Q: The target is an LppA family lipoprotein from Nocardia: MTLREILGVGLIGVLLTLTGTACDLSGKDEMDEHHLARLEERLRSWPSLEDTARRITQAVDDIARAVTARVPDLHFEPSGKPTHGTCSGDFHRNRIGGVEKNVGALFAPGPIPDDVWPEVLADARRIAASYGVTQMELRVDKPGYHDVRFYDNTWNHLFLGHMEATSISGVTGCRVKSSTEPNPPVPPSGR

The starting minibinder is: DSVQYRPYFLKDKDGKYLLAYEKEDGDNYSIIIEKGDKEYTKTVPKEEFTVDILIEFFEEVQNK

Co-folded model of the target and the binder:
């Protein structure tokens, strides 16, 4: 038995001090030119903004009709204006005119009763799925308060929720406006 | 900027419905209430969001 074996513990402590000046490896992927070009090709392959917004608006209207069919006292009216905005996530850097559209909301005074909510949710889920919006997040599910989001792999969203009033709304994923001018495939000139 | 938001309709003390926006803001939700000419914002981590936070913020704005 020698003192040499006891001293080995001291080396472990030194390794713990190396993190104090760690570079901010943000973890954000800087979009390189090839990645951006692939994202833009996906954008061109998806339906136009106008066609997507029409489908999302139709889904909102269909969900509202299904809600009223089960809760006749809820009379939906438009609230909030449609708006356009920059794309979310990696798509915000697109150079081909991609945008997102919030189609606005339908509003009805009053809640969905708790005993009716399971049937309303099932109807809304079925309707959303008929538009290809098949994924679901149930964020709030307690007496008097329900909030559900439906979404797909192209970031279209449908919202249904109630507190003191009921609202139904939707947002398109990133889409390119209808155009008769396809983006030219010409590489940029040397600047 | 982003239009990835959802509206909430909350009833004020006079029985009038007011519009609150909730939108994603990175790892947070930002809750925005317009009252009169002013805009009030509360930002909360997504994992801490509850309906009670939304209601409490709305009540705070009503008292301004």

A: All structures and binding outcomes here are computed estimates, not measurements.

Q: If the first trial makes Q4Y/P7L/Y17M/D52G in the binder, what would you anticipate?

A: A steep decline in predicted binding. Originally, Gln4 hydrogen-bonds to target Glu100 and His157, Pro7 touches target Ser169, Tyr17 lies against target Phe107 and Pro109, and Asp52 pairs with target Lys142. The variant cannot be placed reliably, and no single substitution can be blamed.

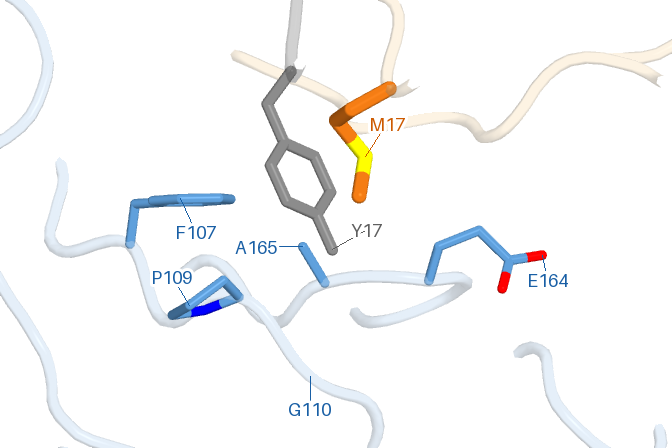
Y17M near target Phe107 and Pro109, with the old side chain gray, the new one orange and target residues blue. Only one of the repeated predictions is pictured each time, with dashes for its possible hydrogen bonds; some don't hold up in repeat predictions, and the text doesn't count them.

Q: What does L54A do to affinity?

A: It sharply reduces predicted affinity. Leu54, on the binder's helix, rests against target Met163. Alanine is probably too short to maintain that hydrophobic contact.

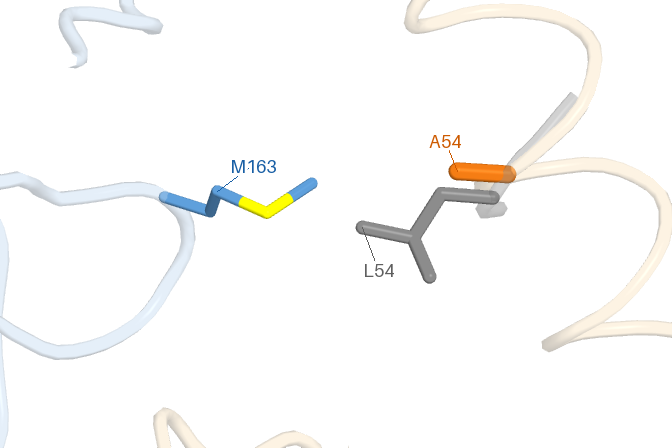
L54A overlaid on the earlier pose, beside target Met163.

Q: Is Q4T/Y5L/K11A/Y17S worth making?

A: Probably not; binding is predicted to fall. Tyr5 and Lys11 normally bond through their backbones to target Asn102 and Glu164, respectively. Other residues could do that too, so losing Tyr17's ring or Gln4's reach may matter more, though neither is isolated here.

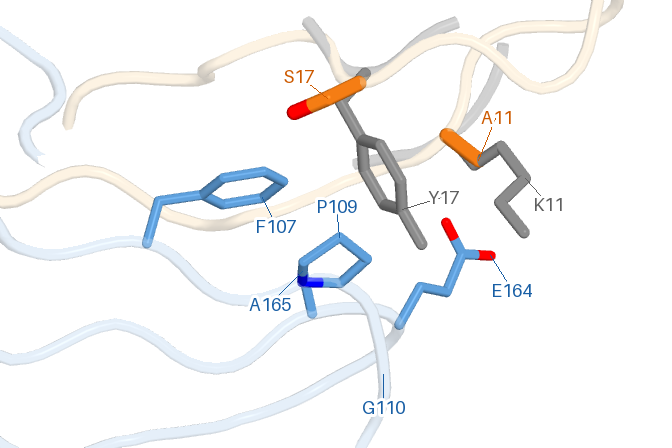
Y17S and K11A overlaid on the earlier pose, near target Phe107 and Glu164.

Q: What would you expect from Y8L/F9W/L10Y/K11R?

A: A decline in modelled binding. Along the binder's first strand, Tyr8 hydrogen-bonds to target Arg139 and Asp147, Phe9 meets target Phe107, and Leu10 touches target Met163. Leucine lacks Tyr8's hydroxyl, and the larger rings at 9 and 10 may fit poorly.

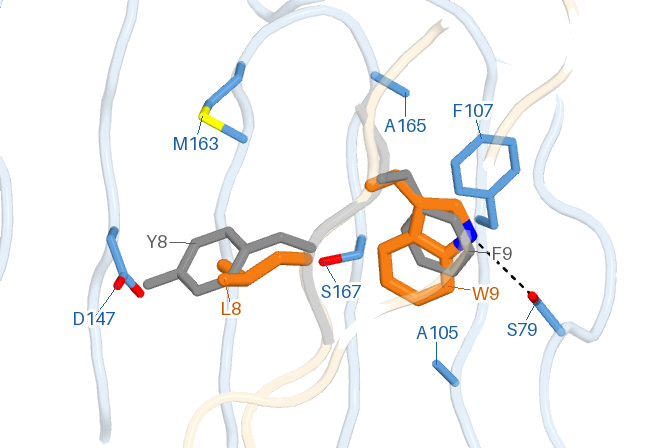
F9W and Y8L with target Phe107, Asp147 and Met163.

Q: How does Y17I affect affinity?

A: The prediction drops greatly. Tyr17, on the binder's second strand, covers target Phe107, Pro109, Glu164 and Ala165 and bonds to that glutamate's backbone. Isoleucine offers neither ring nor hydroxyl, suggesting that hydrophobicity alone is insufficient.

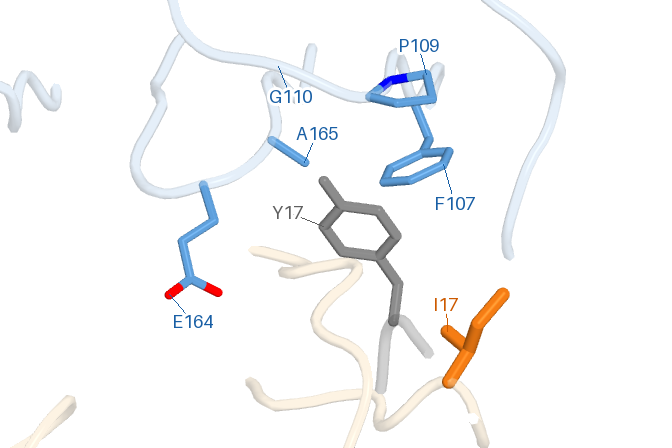
Y17I overlaid on the earlier pose, near target Phe107, Pro109 and Glu164.

Q: Would V3D/R6E pay off?

A: Probably not; far weaker binding is predicted. The binder's Val3 nestles against target residues 83–85 and 100–102, while its Arg6 forms a salt bridge with target Asp147. The new acids could be repelled by target Glu100 and Asp147.

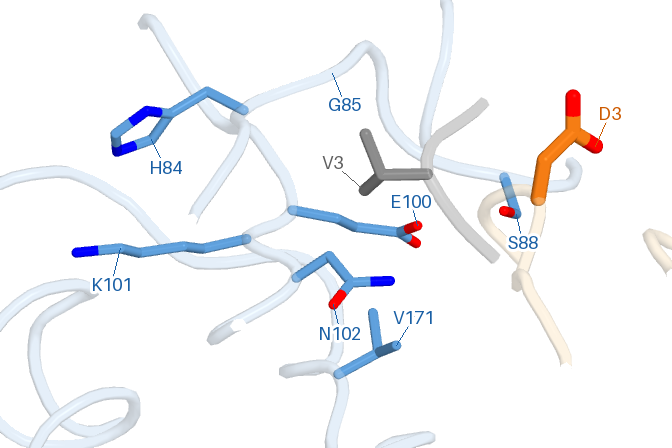
V3D overlaid on the earlier pose, near target Glu100, Lys101 and Asn102.

Q: What do you anticipate for K11R alone?

A: Essentially no change in predicted binding. Both residues are positive and make the same backbone hydrogen bond to target Glu164. The starting design remains the running best.

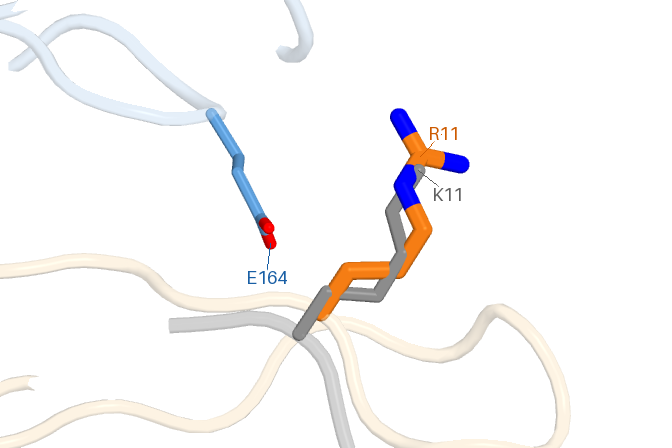
K11R beside target Glu164.

Q: What happens to affinity with V3A/Y29S?

A: It is predicted to fall. Alanine trims the binder's well-packed Val3, whereas Tyr29, on its third strand, only grazes target Arg139. Lost valine packing is a plausible cause, but either substitution could contribute.

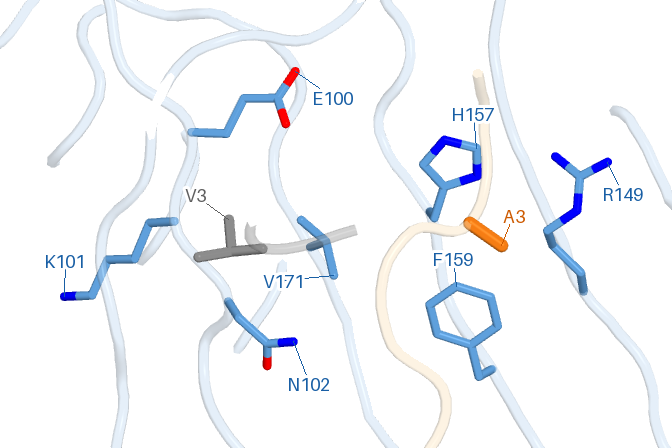
V3A overlaid on the earlier pose, near target Glu100, Asn102 and Val171.

Q: I'm thinking about V51F. Worth it?

A: Probably not; binding is expected to weaken. Val51, on the binder's helix, sits against target Val140 and Tyr145. Phenylalanine is also hydrophobic, but may be too bulky there.

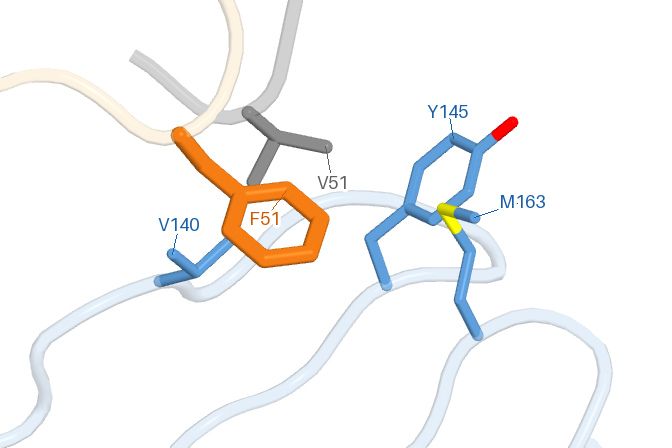
V51F with target Val140, Tyr145 and Met163.

Q: What outcome would you expect for V3L/Y5Q?

A: A predicted decline. The binder's Val3 and Tyr5 both touch target Asn102 and bond to it through their backbones. A longer side chain at 3, or the missing ring at 5, might unsettle that arrangement.

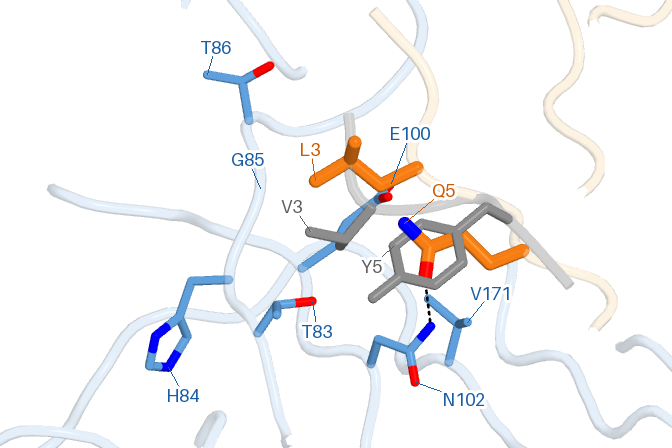
V3L and Y5Q near target Thr83, Glu100 and Asn102.

Q: What does Q4V/F9I/K11H/D52E do to affinity?

A: It lowers computed affinity substantially. The binder loses Gln4's hydrogen-bonding amide, Phe9's ring against target Phe107, and most of Lys11's charge, while position 52 stays acidic. With no dependable structure for the variant, the cause remains uncertain.

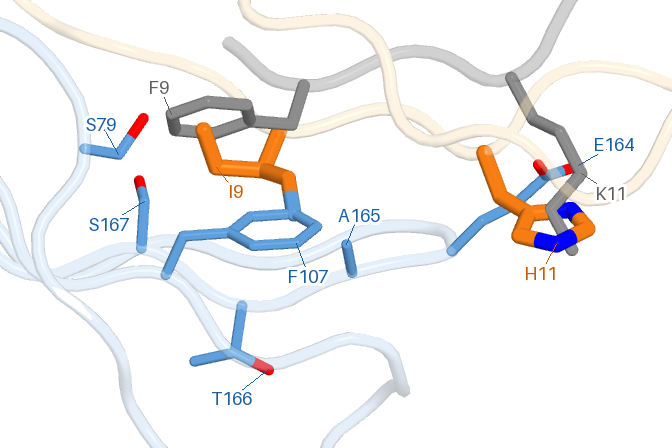
F9I and K11H near target Phe107, Glu164 and Ser167.

Q: Is S2T/Q4H/Y8H/Y17D worthwhile?

A: Probably not; a large loss of binding is predicted. The binder's Ser2 hardly reaches the target, but Gln4, Tyr8 and Tyr17 all supply hydrogen bonds and packing. Replacing a ring with an acid beside target Glu164 is one possible culprit.

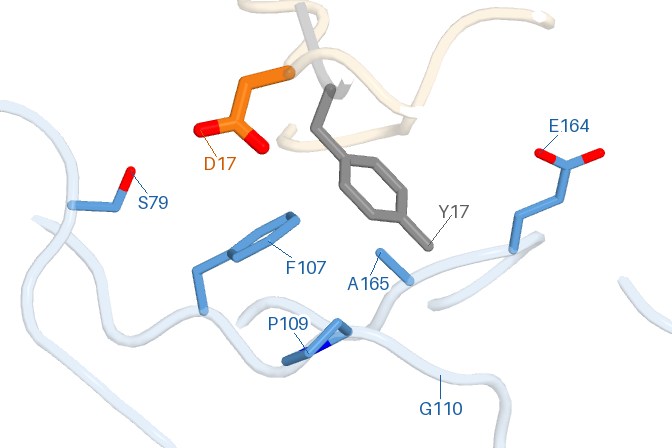
Y17D near target Phe107, Pro109 and Glu164.

Q: If you tried P7Y, what would you anticipate?

A: A large improvement in predicted binding. Pro7, in the binder's first strand, touches only target Ser169. Tyrosine keeps that contact, reaches target Ala105 and makes a backbone hydrogen bond to target Ser167. Proline lacks a backbone NH, so both that donor and the ring may help; the earlier P7L came with other substitutions and cannot settle which. P7Y becomes the running best.

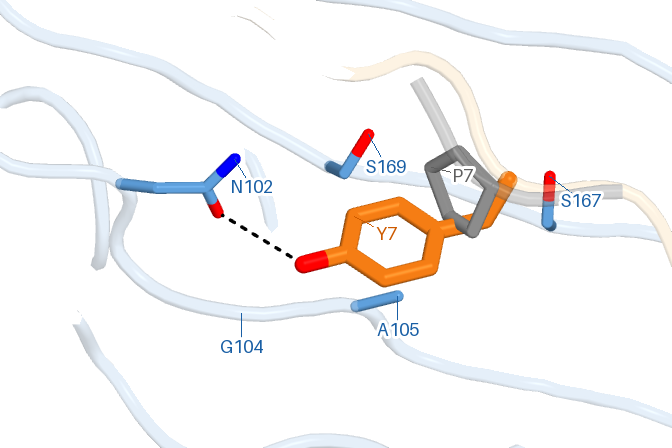
P7Y with target Ala105, Ser167 and Ser169.

Q: How does adding R6Q/Y17W/E59K/K64Q affect affinity?

A: It raises predicted affinity. The binder's Arg6 pairs with target Asp147 but lies near positive target Arg139 and Arg149. Glutamine gives up the salt bridge, keeps touching target Phe159 and bonds to target Ser167, plausibly easing repulsion. Trp17 covers the same patch as tyrosine, while binder positions 59 and 64 make no lasting contact. The credit cannot be divided, and all four join the running best.

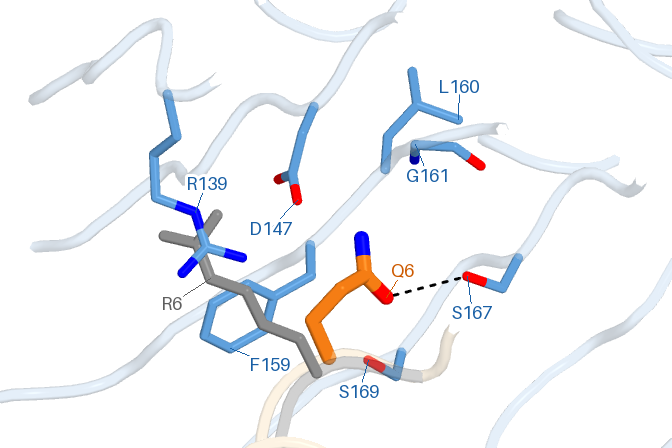
R6Q with target Arg139, Asp147, Phe159 and Ser167.

Q: Is L19E/E24K worth adding?

A: Probably, yes; a gain in binding is predicted. Neither original residue engages the target consistently. Lys24, in a binder loop, now forms a salt bridge with target Glu100 and hydrogen-bonds to the target's Ser88 and Thr86 backbone, while Glu19 merely brushes target Ser79. Lysine looks the likelier contributor, but it is not isolated, and contacts shift elsewhere too. Both are carried forward.

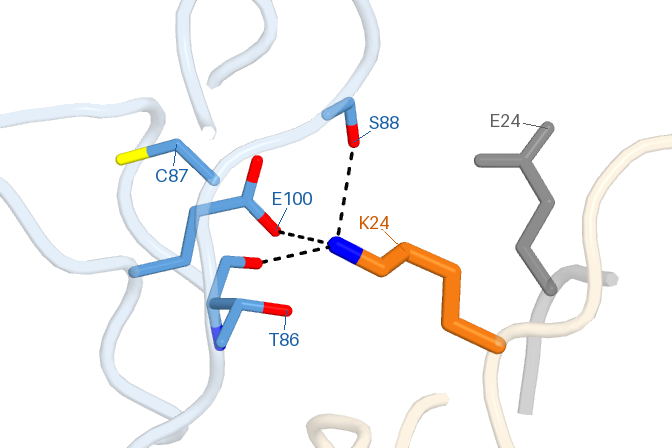
E24K with target Thr86, Ser88 and Glu100.

Q: What would you expect from K11E?

A: A steep predicted decline. The binder's Lys11 bonds to target Glu164 through its backbone, yet the side chain evidently matters. Since arginine is tolerated in an earlier trial, repulsion between the two glutamates is a reasonable inference.

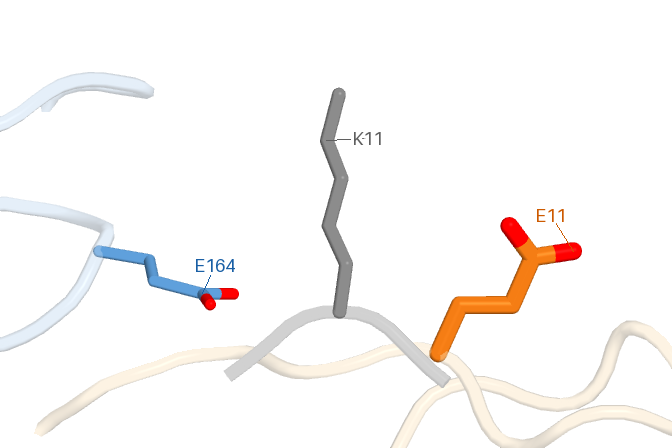
K11E overlaid on the earlier pose, beside target Glu164.

Q: What does Q4S do to affinity?

A: It leaves predicted affinity about the same. In the running best, Gln4 contributes just a backbone hydrogen bond to target Asn102, which serine preserves. Gln4 stays.

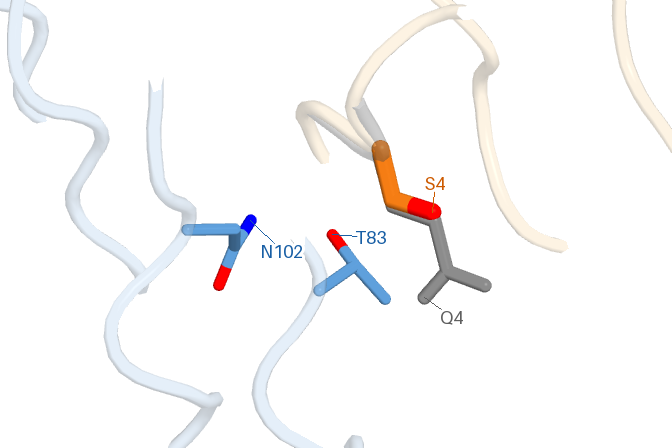
Q4S with target Thr83 and Asn102.

Q: And D1A, is that worth it?

A: Not for binding; no real change is expected. The binder's first residue pairs backbone to backbone with target Thr86, as alanine also does. Asp1 stays.

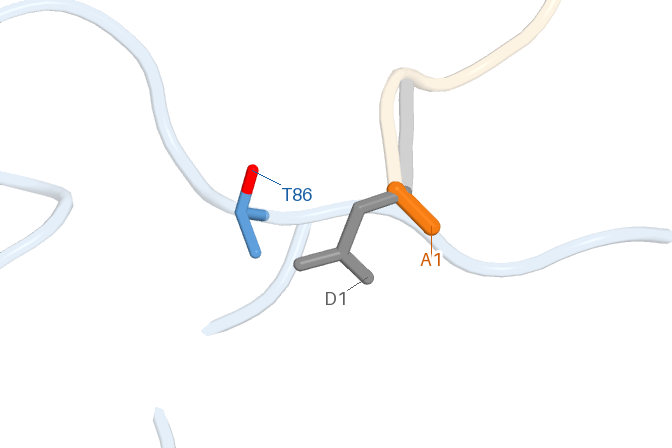
D1A beside target Thr86.

Q: Which design comes out best overall?

A: The one carrying R6Q/P7Y/Y17W/L19E/E24K/E59K/K64Q, predicted to bind far better than the start: DSVQYQYYFLKDKDGKWLEAYEKKDGDNYSIIIEKGDKEYTKTVPKEEFTVDILIEFFKEVQNQ

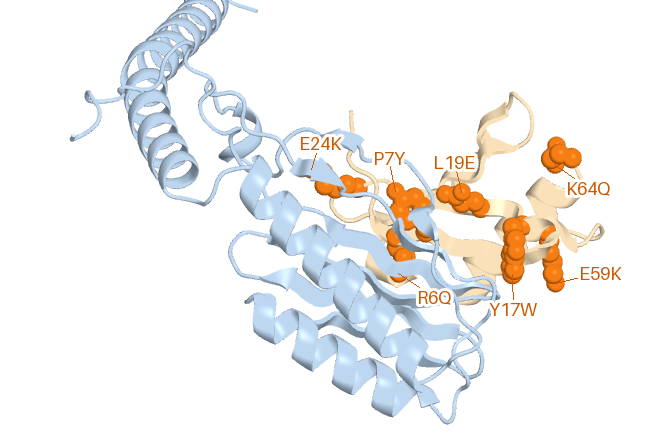
The whole complex, target pale blue and binder pale orange, with side chains that differ from the start as orange spheres.

Q: What does this target want from a binder?

A: The predictions favor a first strand combining backbone hydrogen bonds with aromatic packing, most clearly Tyr7 against target Ala105 and Ser169, alongside binder Tyr5, Tyr8 and Phe9. They also favor an aromatic at 17 over target Phe107 and Pro109, compact valines at 3 and 51, Leu54 against target Met163, and a positive residue at 11. Neutral Gln6 near the target's arginines and Lys24 near its Glu100 look useful, though their support, like Val3's, comes from combined substitutions.

Binder positions 1 and 4 appear more forgiving. The predictions argue against proline at 7, glutamate at 11, isoleucine at 17, a bulky ring at 51 and alanine at 54.